# Designing a minibinder against a halobacterial UspA domain

A phenylalanine sits in a loop of the target, directly after a methionine and a leucine, making a hydrophobic stretch near the edge of a β-sheet. The target is a UspA domain-containing protein from Halobacteria, and the binder is a 63-residue minibinder. Every structure and binding effect described here is computed, not measured.

Target sequence: MHTILLPVDESEARATRAAETVIGLPGGPDEKAVVLVNVSESTKQPWLREFETQRAEGKSNPELPDSTNAAYELLTEHGIDVDTRLERGDVTEQILAVADDIDADNIIMSGRKKSAAGKMLFGSVTQSVLLESTRPVTVLLDES

Starting binder: MEIIIIQIFFDKEEAEKALEEQRKKNGDPDAFKLYEFKLGDKIVYVVVPKDVDESDLKNFLLN

Predicted structure:
């Protein structure tokens, strides 16, 4: 069983594309477990407050933000065990903390390939994770 | 729409295993390559598709 941490942001398109890529990685669906993590730097996000309330009330399937839910549905449709974490704070710190908490075998991060120069770029979060992680990191480069 | 997969490890044995898994899945012994780079004070082992240019990958990791 490989435990994969997959950070998701507000973009449904990015979340579903990352989920599709995880589905296509080596190993059958019963060999993978995914934890989706959505990190908010603001306590004023209504969905975060609602999610925290639902979990405190003991709901087994609280309502998810749209992008997280889209990835969740796609992964579960393909037979992959999926759990979710909605976290608050610094994005890099929370990604690394959740990775340690779940004993992740891999952290999925995003990058992009600039079409003009053909250059590949990390975002600042991806760079920070690479510098601080003791766990493997897989970067998915989307051509844009 | 193409997605390029770059797998980054801190242990060479794990990187070699991942390379073999990618080769097996793709049915092609040359589908992926393994590179070694220095990133800060760390050595990283990077598994990428064969058509990813080494100099582009180096600039990506170091910039």
């Amino acid at each position: 069983m490989h435990t994969i941490l997959l950070p998701v942001d507000e973009s449904e398109a990015r979340a579903t594309r990352a989920a599709e890529t995880v589905i296509g990685l080596p190993g059958g669906p019963d060999e993978k477990a995914v934890v989706l993590v959505n990190v908010s730097e603001s306590t004023k996000q209504p969905w975060l407050r609602e999610f925290e309330t639902q979990r405190a009330e003991g709901k087994s399937n609280p309502e998810l933000p749209d992008s997280t839910n889209a990835a969740y549905e796609l992964l579960t449709e393909h037979g992959i065990d999926v759990d979710t974490r909605l976290e608050r704070g610094d994005v890099t710190e929370q990604i690394l903390a959740v990775a340690d908490d779940i004993d992740a075998d891999n952290i999925i991060m995003s990058g992009r390939k600039k079409s003009a120069a053909g250059k590949m770029l990390f975002g600042s979060v991806t760079q920070s994770v690479l510098l601080e992680s003791t766990r493997p990191v897989t970067v998915l480069l989307d051509e844009s | 729409m193409e997605i390029i997969i770059i797998q980054i490890f801190f242990d060479k044995e794990e990187a070699e295993k991942a390379l073999e898994e990618q080769r097996k899945k793709n049915g092609d012994p040359d589908a992926f390559k393994l590179y070694e780079f220095k990133l800060g004070d760390k050595i990283v082992y990077v598994v990428v598709p064969k058509d990813v240019d080494e100099s582009d990958l180096k600039n990506f990791l170091l910039n």

The binder's first strand extends the target's sheet, with binder I4, I6 and I8 making backbone hydrogen bonds to target L141, V139 and V137. Its first helix lies against target P26, while its second reaches the loop bearing target M120, L121 and F122. Each mutant is built on the best design so far, called the reference, and compared with it.

## 1. L61F

L61F is predicted to stabilize the complex and is carried forward. In the binder's second helix, L61 only grazes target Q127, and F61 has no lasting target contact. Its neighbour F60, however, gains target L130 and gives up M120 and L141. The larger ring may act indirectly, by changing how the helix sits.

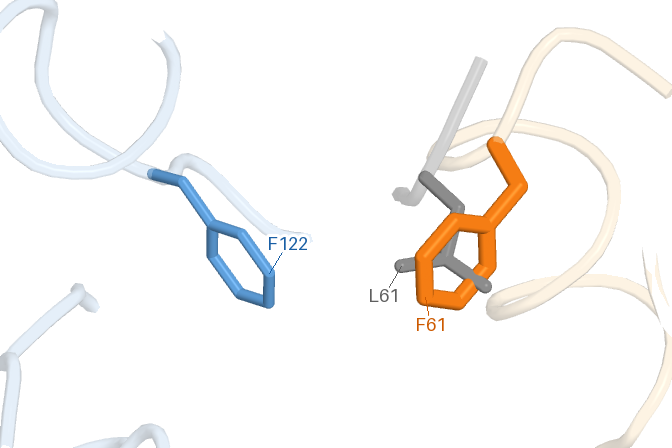
L61F near target F122, with the old side chain gray, the new one orange and the target blue. Throughout, dashed lines are the polar contacts of just the one model drawn; the description keeps to bonds found in a majority of the models.

## 2. F9Y

The F9Y mutant is predicted to bind about as strongly as the reference and is not kept. Either ring at this first-strand position rests on target P136. Aromatic faces suit proline rings, and the added hydroxyl appears to contribute little.

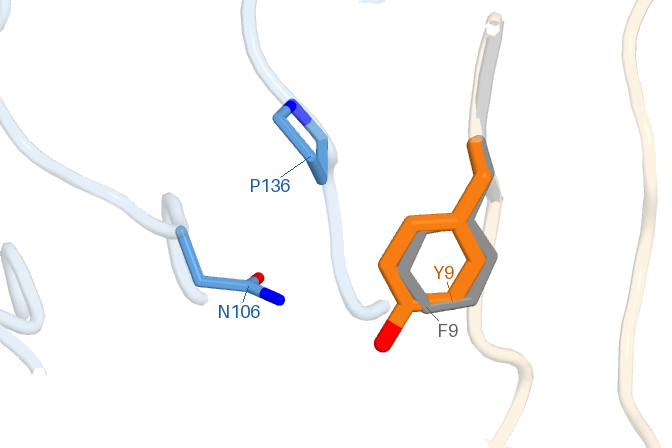
F9Y with target N106 and P136.

## 3. D56E

Swap in D56E and predicted binding stays about the same. D56, in the binder's second helix, touches target M120. The longer glutamate keeps that contact, adds target G118 and forms a salt bridge with K113. Exposed charge pairs often barely repay the cost of shedding water, which may apply here. D56 stays.

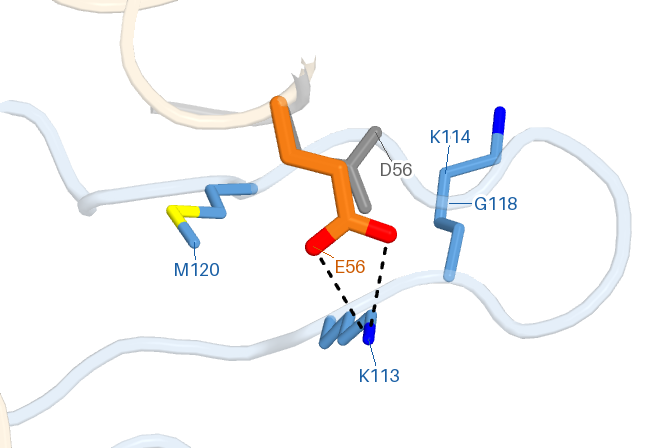
D56E with target K113, K114, G118 and M120.

## 4. L39F

L39F leaves the computed stability of the complex essentially unchanged, so leucine remains. From the binder's second strand, both side chains lie against target L130 and L131. Leucine probably already covers what this hydrophobic patch offers.

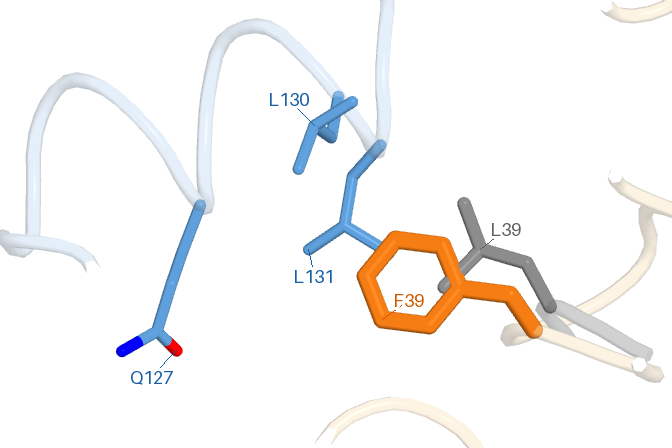
L39F with target Q127, L130 and L131.

## 5. F9E/L39M

The F9E/L39M mutant is predicted to bind far more weakly than the reference and is dropped. Binder E9 still touches target P136, and M39 still meets target L130 and L131. Elsewhere, binder K42 gains packing against target L131, while binder E21 and Q22 lose target P26. A carboxylate is plausibly a poor substitute for a ring against proline, but this pair alone cannot assign the loss to either replacement.

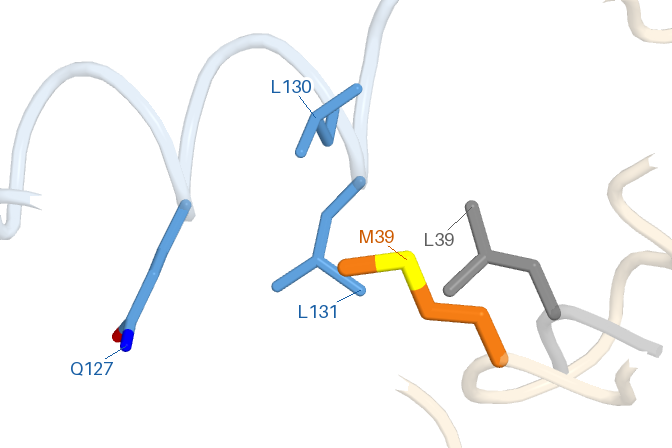
The L39M replacement with target Q127, L130 and L131.

## 6. V52L

Swap in V52L and the mutant is expected to bind much like the reference. Valine in this binder loop brushes target M120, whereas leucine brushes K113. Neither is well seated, so the extra carbon probably buries little surface. V52 stays.

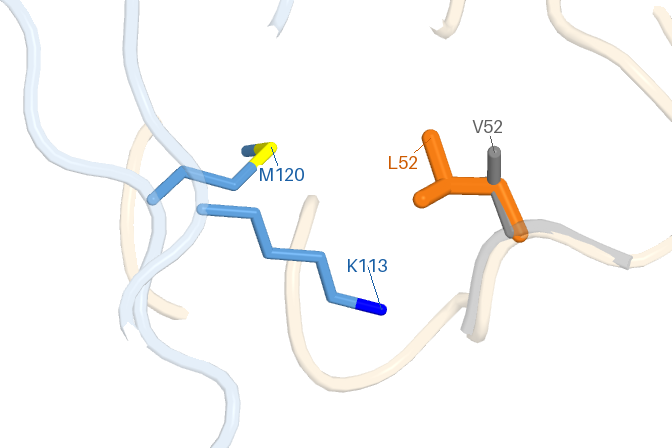
V52L with target K113 and M120.

## 7. I4W/D56V

I4W/D56V leaves the modelled complex about as stable as before, and neither replacement is kept. In the binder's first strand, W4 retains isoleucine's contacts with target K113 and L141, including the backbone hydrogen bond to L141. Binder V56 touches target G118 and K119 as well as M120, and binder F60 regains M120. The added contacts bring no net gain, though opposing effects could be cancelling.

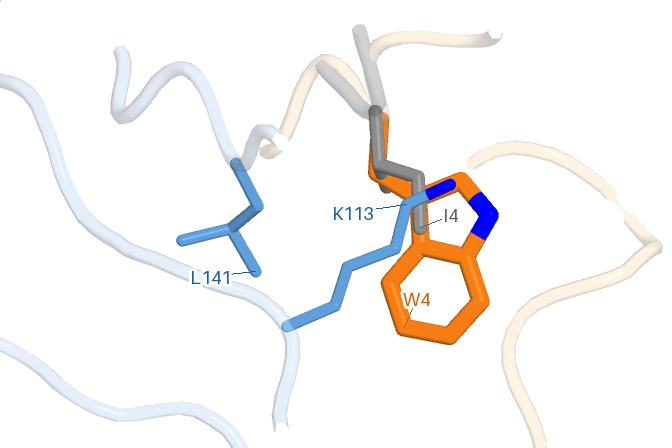
The I4W replacement with target K113 and L141.

## 8. Q22K

The Q22K mutant matches the reference in predicted binding and is set aside. Q22, in the binder's first helix, leans on target P26, while lysine finds no steady partner. Binder E21 also loses P26, and binder K42 gains packing against target L131. These particular contacts with the proline therefore seem dispensable.

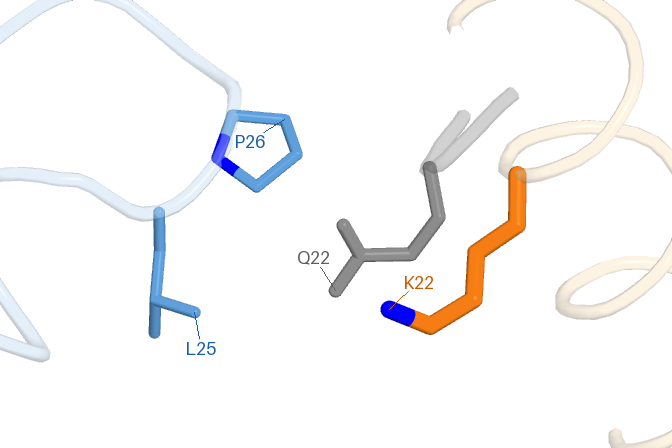
Q22K with target L25 and P26.

## 9. F60L

Swap in F60L and the design becomes a stronger predicted binder. In the reference, binder F60 meets target F122, Q127 and L130. Leucine instead settles along target M120, L121 and F122, while binder F61 now reaches F122 and binder K42 packs against target L131. The smaller, branched side chain may let the second helix fit the hydrophobic loop more closely. The reference now carries F60L/L61F.

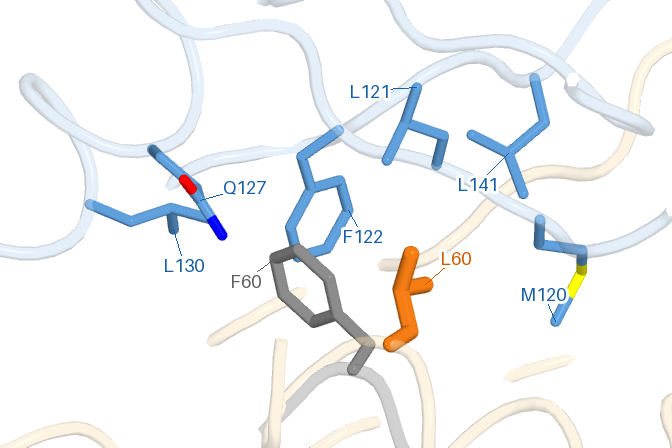
F60L with target M120, L121, F122, Q127, L130 and L141.

## 10. E21P

E21P is predicted to destabilize the complex and is discarded. Binder E21 rests against target P26, but proline makes no lasting contact, and binder K25 loses P26 too. Proline lacks the amide hydrogen needed for helical hydrogen bonding, so distortion of the first helix is a likely cause. The lost E21 contact alone is a poor explanation, since mutant 8 tolerates that loss.

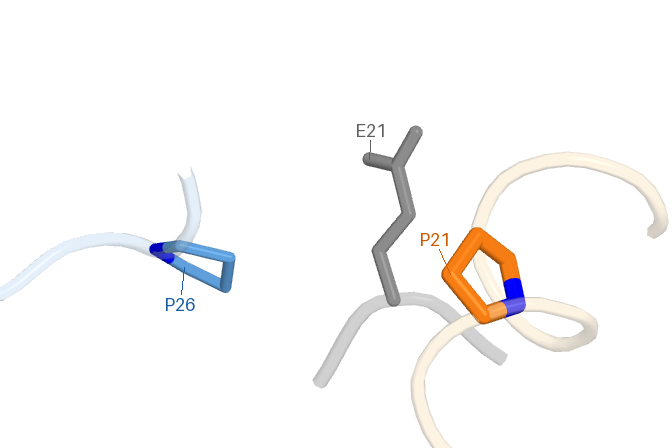
E21P with target P26.

## 11. I5V/I6Y

The I5V/I6Y mutant is computed to bind far more weakly than the reference, so both isoleucines stay. In the binder's first strand, V5 keeps target T21 and adds L140. Y6 keeps its backbone bond to target V139 and its contact with L141, and adds packing against V139.

The surroundings shift as well. Binder E2 gains a backbone bond to target E143, and binder L60 reaches target L141. However, binder M1 and E2 lose their hydrogen bonds to target R17 and K113, and binder I4 leaves K113. A bulky, polar-tipped ring may unsettle the strand's start, although the two replacements are not separated here.

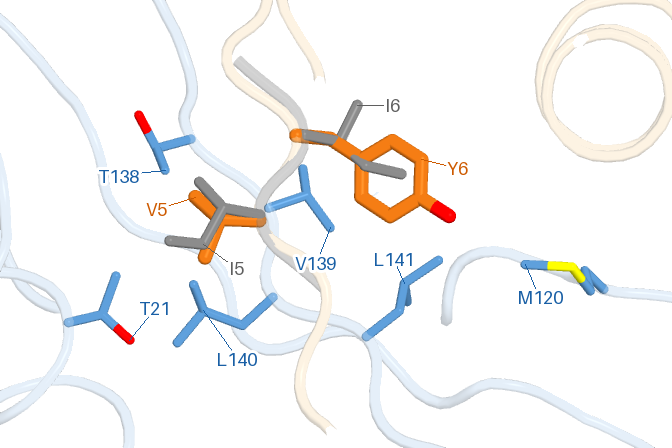
I5V/I6Y with target T21, M120, T138, V139, L140 and L141.

## 12. F61Y

Swap in F61Y and the predicted result is a much weaker binder. Binder F61 lies against target F122, whereas tyrosine holds no steady contact. Binder L60 also loses target L121, and binder M1 its hydrogen bond to target R17, though binder V52 gains target M120. The only chemical addition is a hydroxyl, which may be costly in these hydrophobic surroundings and displace the second helix. F61 is retained.

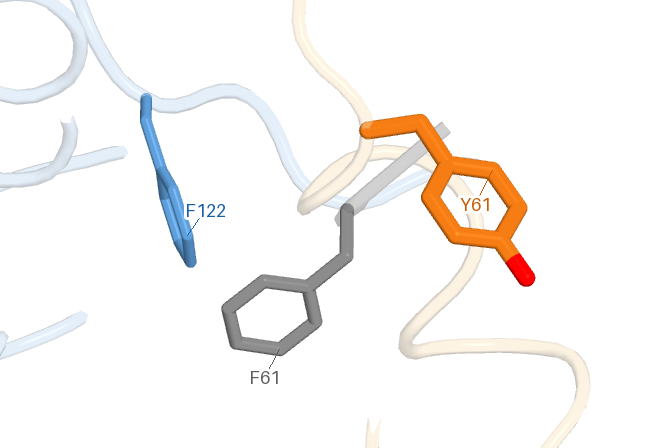
F61Y with target F122.

## 13. F37L/L39M

F37L/L39M makes little difference to the predicted stability of the complex and is not adopted. Both positions lie in the binder's second strand, where neither F37 nor L37 steadily touches the target. M39 keeps target L130 but loses L131, against which binder K42 also stops packing, while binder I5 gains target L25. The interface seems to absorb these small shifts.

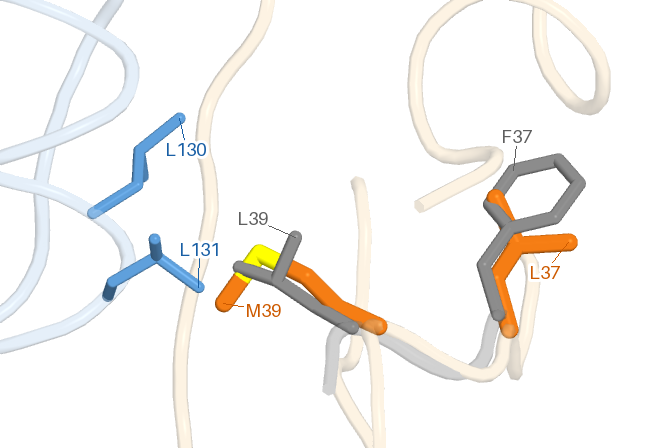
F37L/L39M with target L130 and L131.

## 14. F9Y

Evaluated on the reference that now includes F60L, F9Y again gives about equal predicted binding. Both rings still cover target P136, so F9 stays. Compare F61Y: the same added hydroxyl is harmless at one binder position and very costly at another.

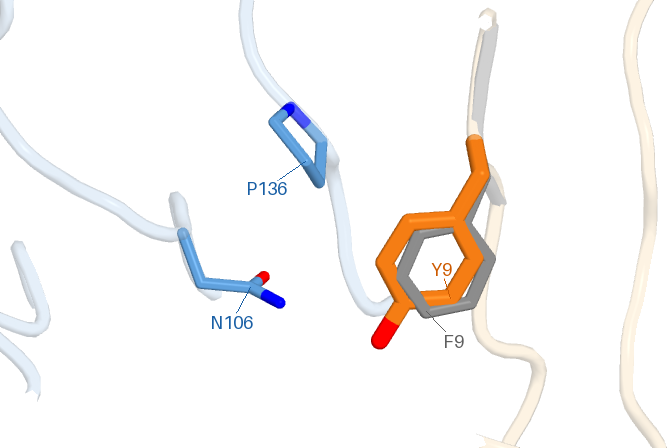
F9Y beside target N106 and P136.

## 15. L39M

Swap in L39M alone and the mutant is expected to bind like the reference, which keeps L39. Methionine, also hydrophobic, preserves the contacts with target L130 and L131. This points to F9E as the likely source of the large loss in mutant 5, with the caution that the reference has since changed.

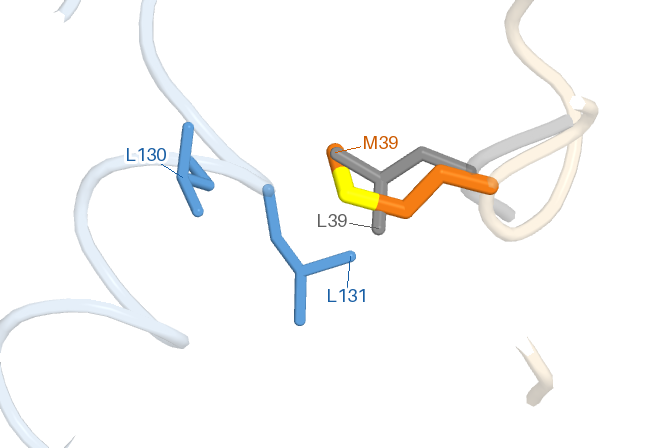
L39M with target L130 and L131.

## 16. M1S/E2P

M1S/E2P stabilizes the modelled complex, and both replacements join the reference. At the binder's N-terminus, S1 keeps the backbone hydrogen bond to target R17 and adds hydrogen bonds to K113 and E143. P2 retains the backbone bond that E2 makes to target K113. A small polar residue suits these charged neighbours, and proline may stiffen the loop in a useful shape. Neither replacement is tested alone, so the credit belongs to the pair.

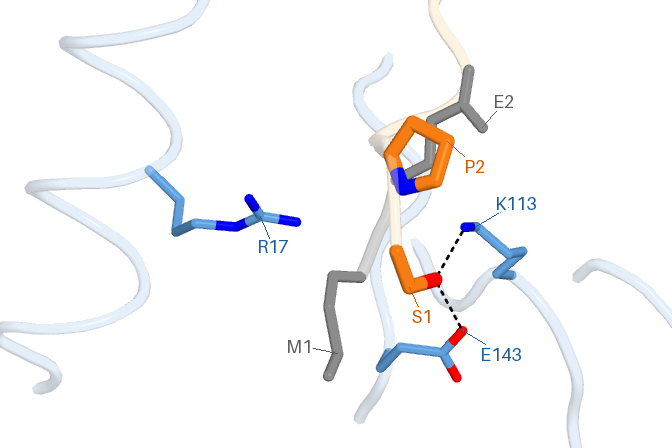
M1S/E2P with target R17, K113 and E143.

## 17. L60M

The L60M mutant is predicted to bind about as strongly as the reference and is not kept. Methionine preserves the second helix's contacts with target M120, L121 and F122 and extends to L141, while binder I8 gains target F122. The cost of ordering a more flexible side chain may offset the extra packing.

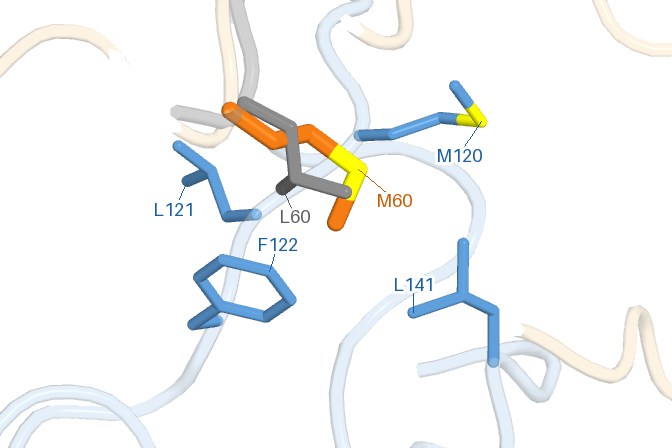
L60M with target M120, L121, F122 and L141.

## 18. I6F

Swap in I6F and predicted binding weakens, so I6 remains. The ring keeps the first strand's backbone bond to target V139 and its contact with L141, and reaches M120 and F122. Binder D56 also gains target M120. Yet binder I4 loses its packing against target L141, and binder S1 its backbone bond to target R17. As in mutant 11, an aromatic residue at position 6 accompanies lost contacts near the N-terminus, suggesting that it crowds the paired strands.

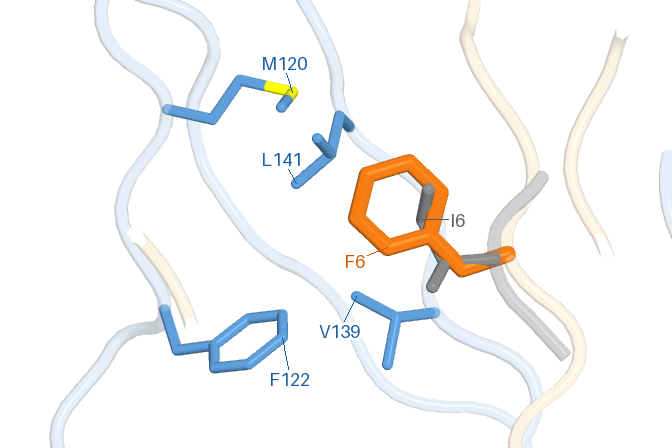
I6F with target M120, F122, V139 and L141.

## 19. Q22L

Q22L leaves the complex about unchanged in predicted stability, and Q22 stays. Leucine touches target P26 from the first helix just as glutamine does, while binder Q7 gains target T138 and binder D56 gains target M120. With glutamine, lysine and leucine faring alike, this side chain seems to matter little.

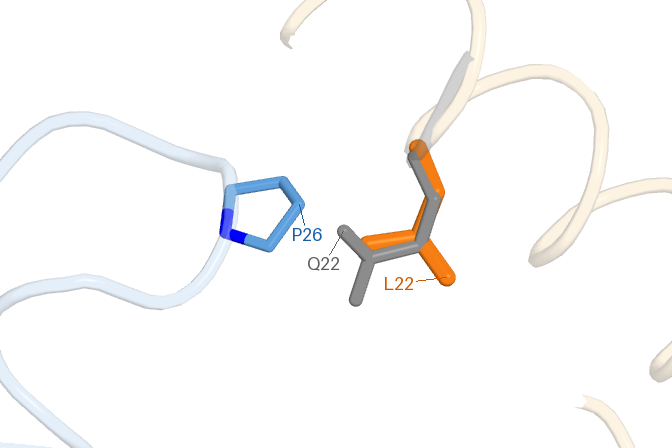
Q22L with target P26.

## The best design and what the target wants

The best design is mutant 16, which carries M1S/E2P/F60L/L61F. It is predicted to bind far better than the starting binder, and its interface is modelled with confidence.

Final binder: SPIIIIQIFFDKEEAEKALEEQRKKNGDPDAFKLYEFKLGDKIVYVVVPKDVDESDLKNLFLN

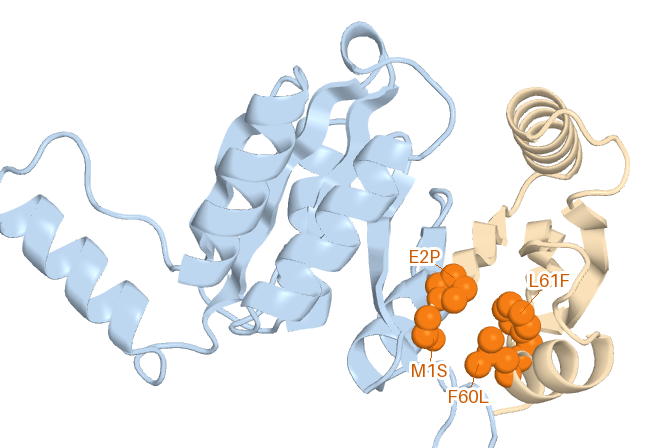
The final complex, with the target pale blue, the binder pale orange and the side chains of M1S/E2P/F60L/L61F as orange spheres.

The predictions favor a binder that extends the target's sheet through the backbones of positions 4, 6 and 8, with an aliphatic isoleucine at 6. Ahead of that strand, they favor serine and proline together, hydrogen bonding to target R17, K113 and E143. Against the target's M120, L121 and F122 loop, they favor leucine or methionine at binder position 60 and phenylalanine at 61.

Binder position 9 accepts phenylalanine or tyrosine over target P136, and position 39 accepts leucine, methionine or phenylalanine against target L130 and L131. Binder I3, F10, K25 and K42 also contact the target, but their preferences are untested. The replacements tried at 4, 22, 37, 52 and 56 bring no predicted gain, even where they add contacts.

The predictions argue against an aromatic ring at binder position 6, proline at 21 within the first helix, tyrosine at 61 and, probably, a negative charge at 9.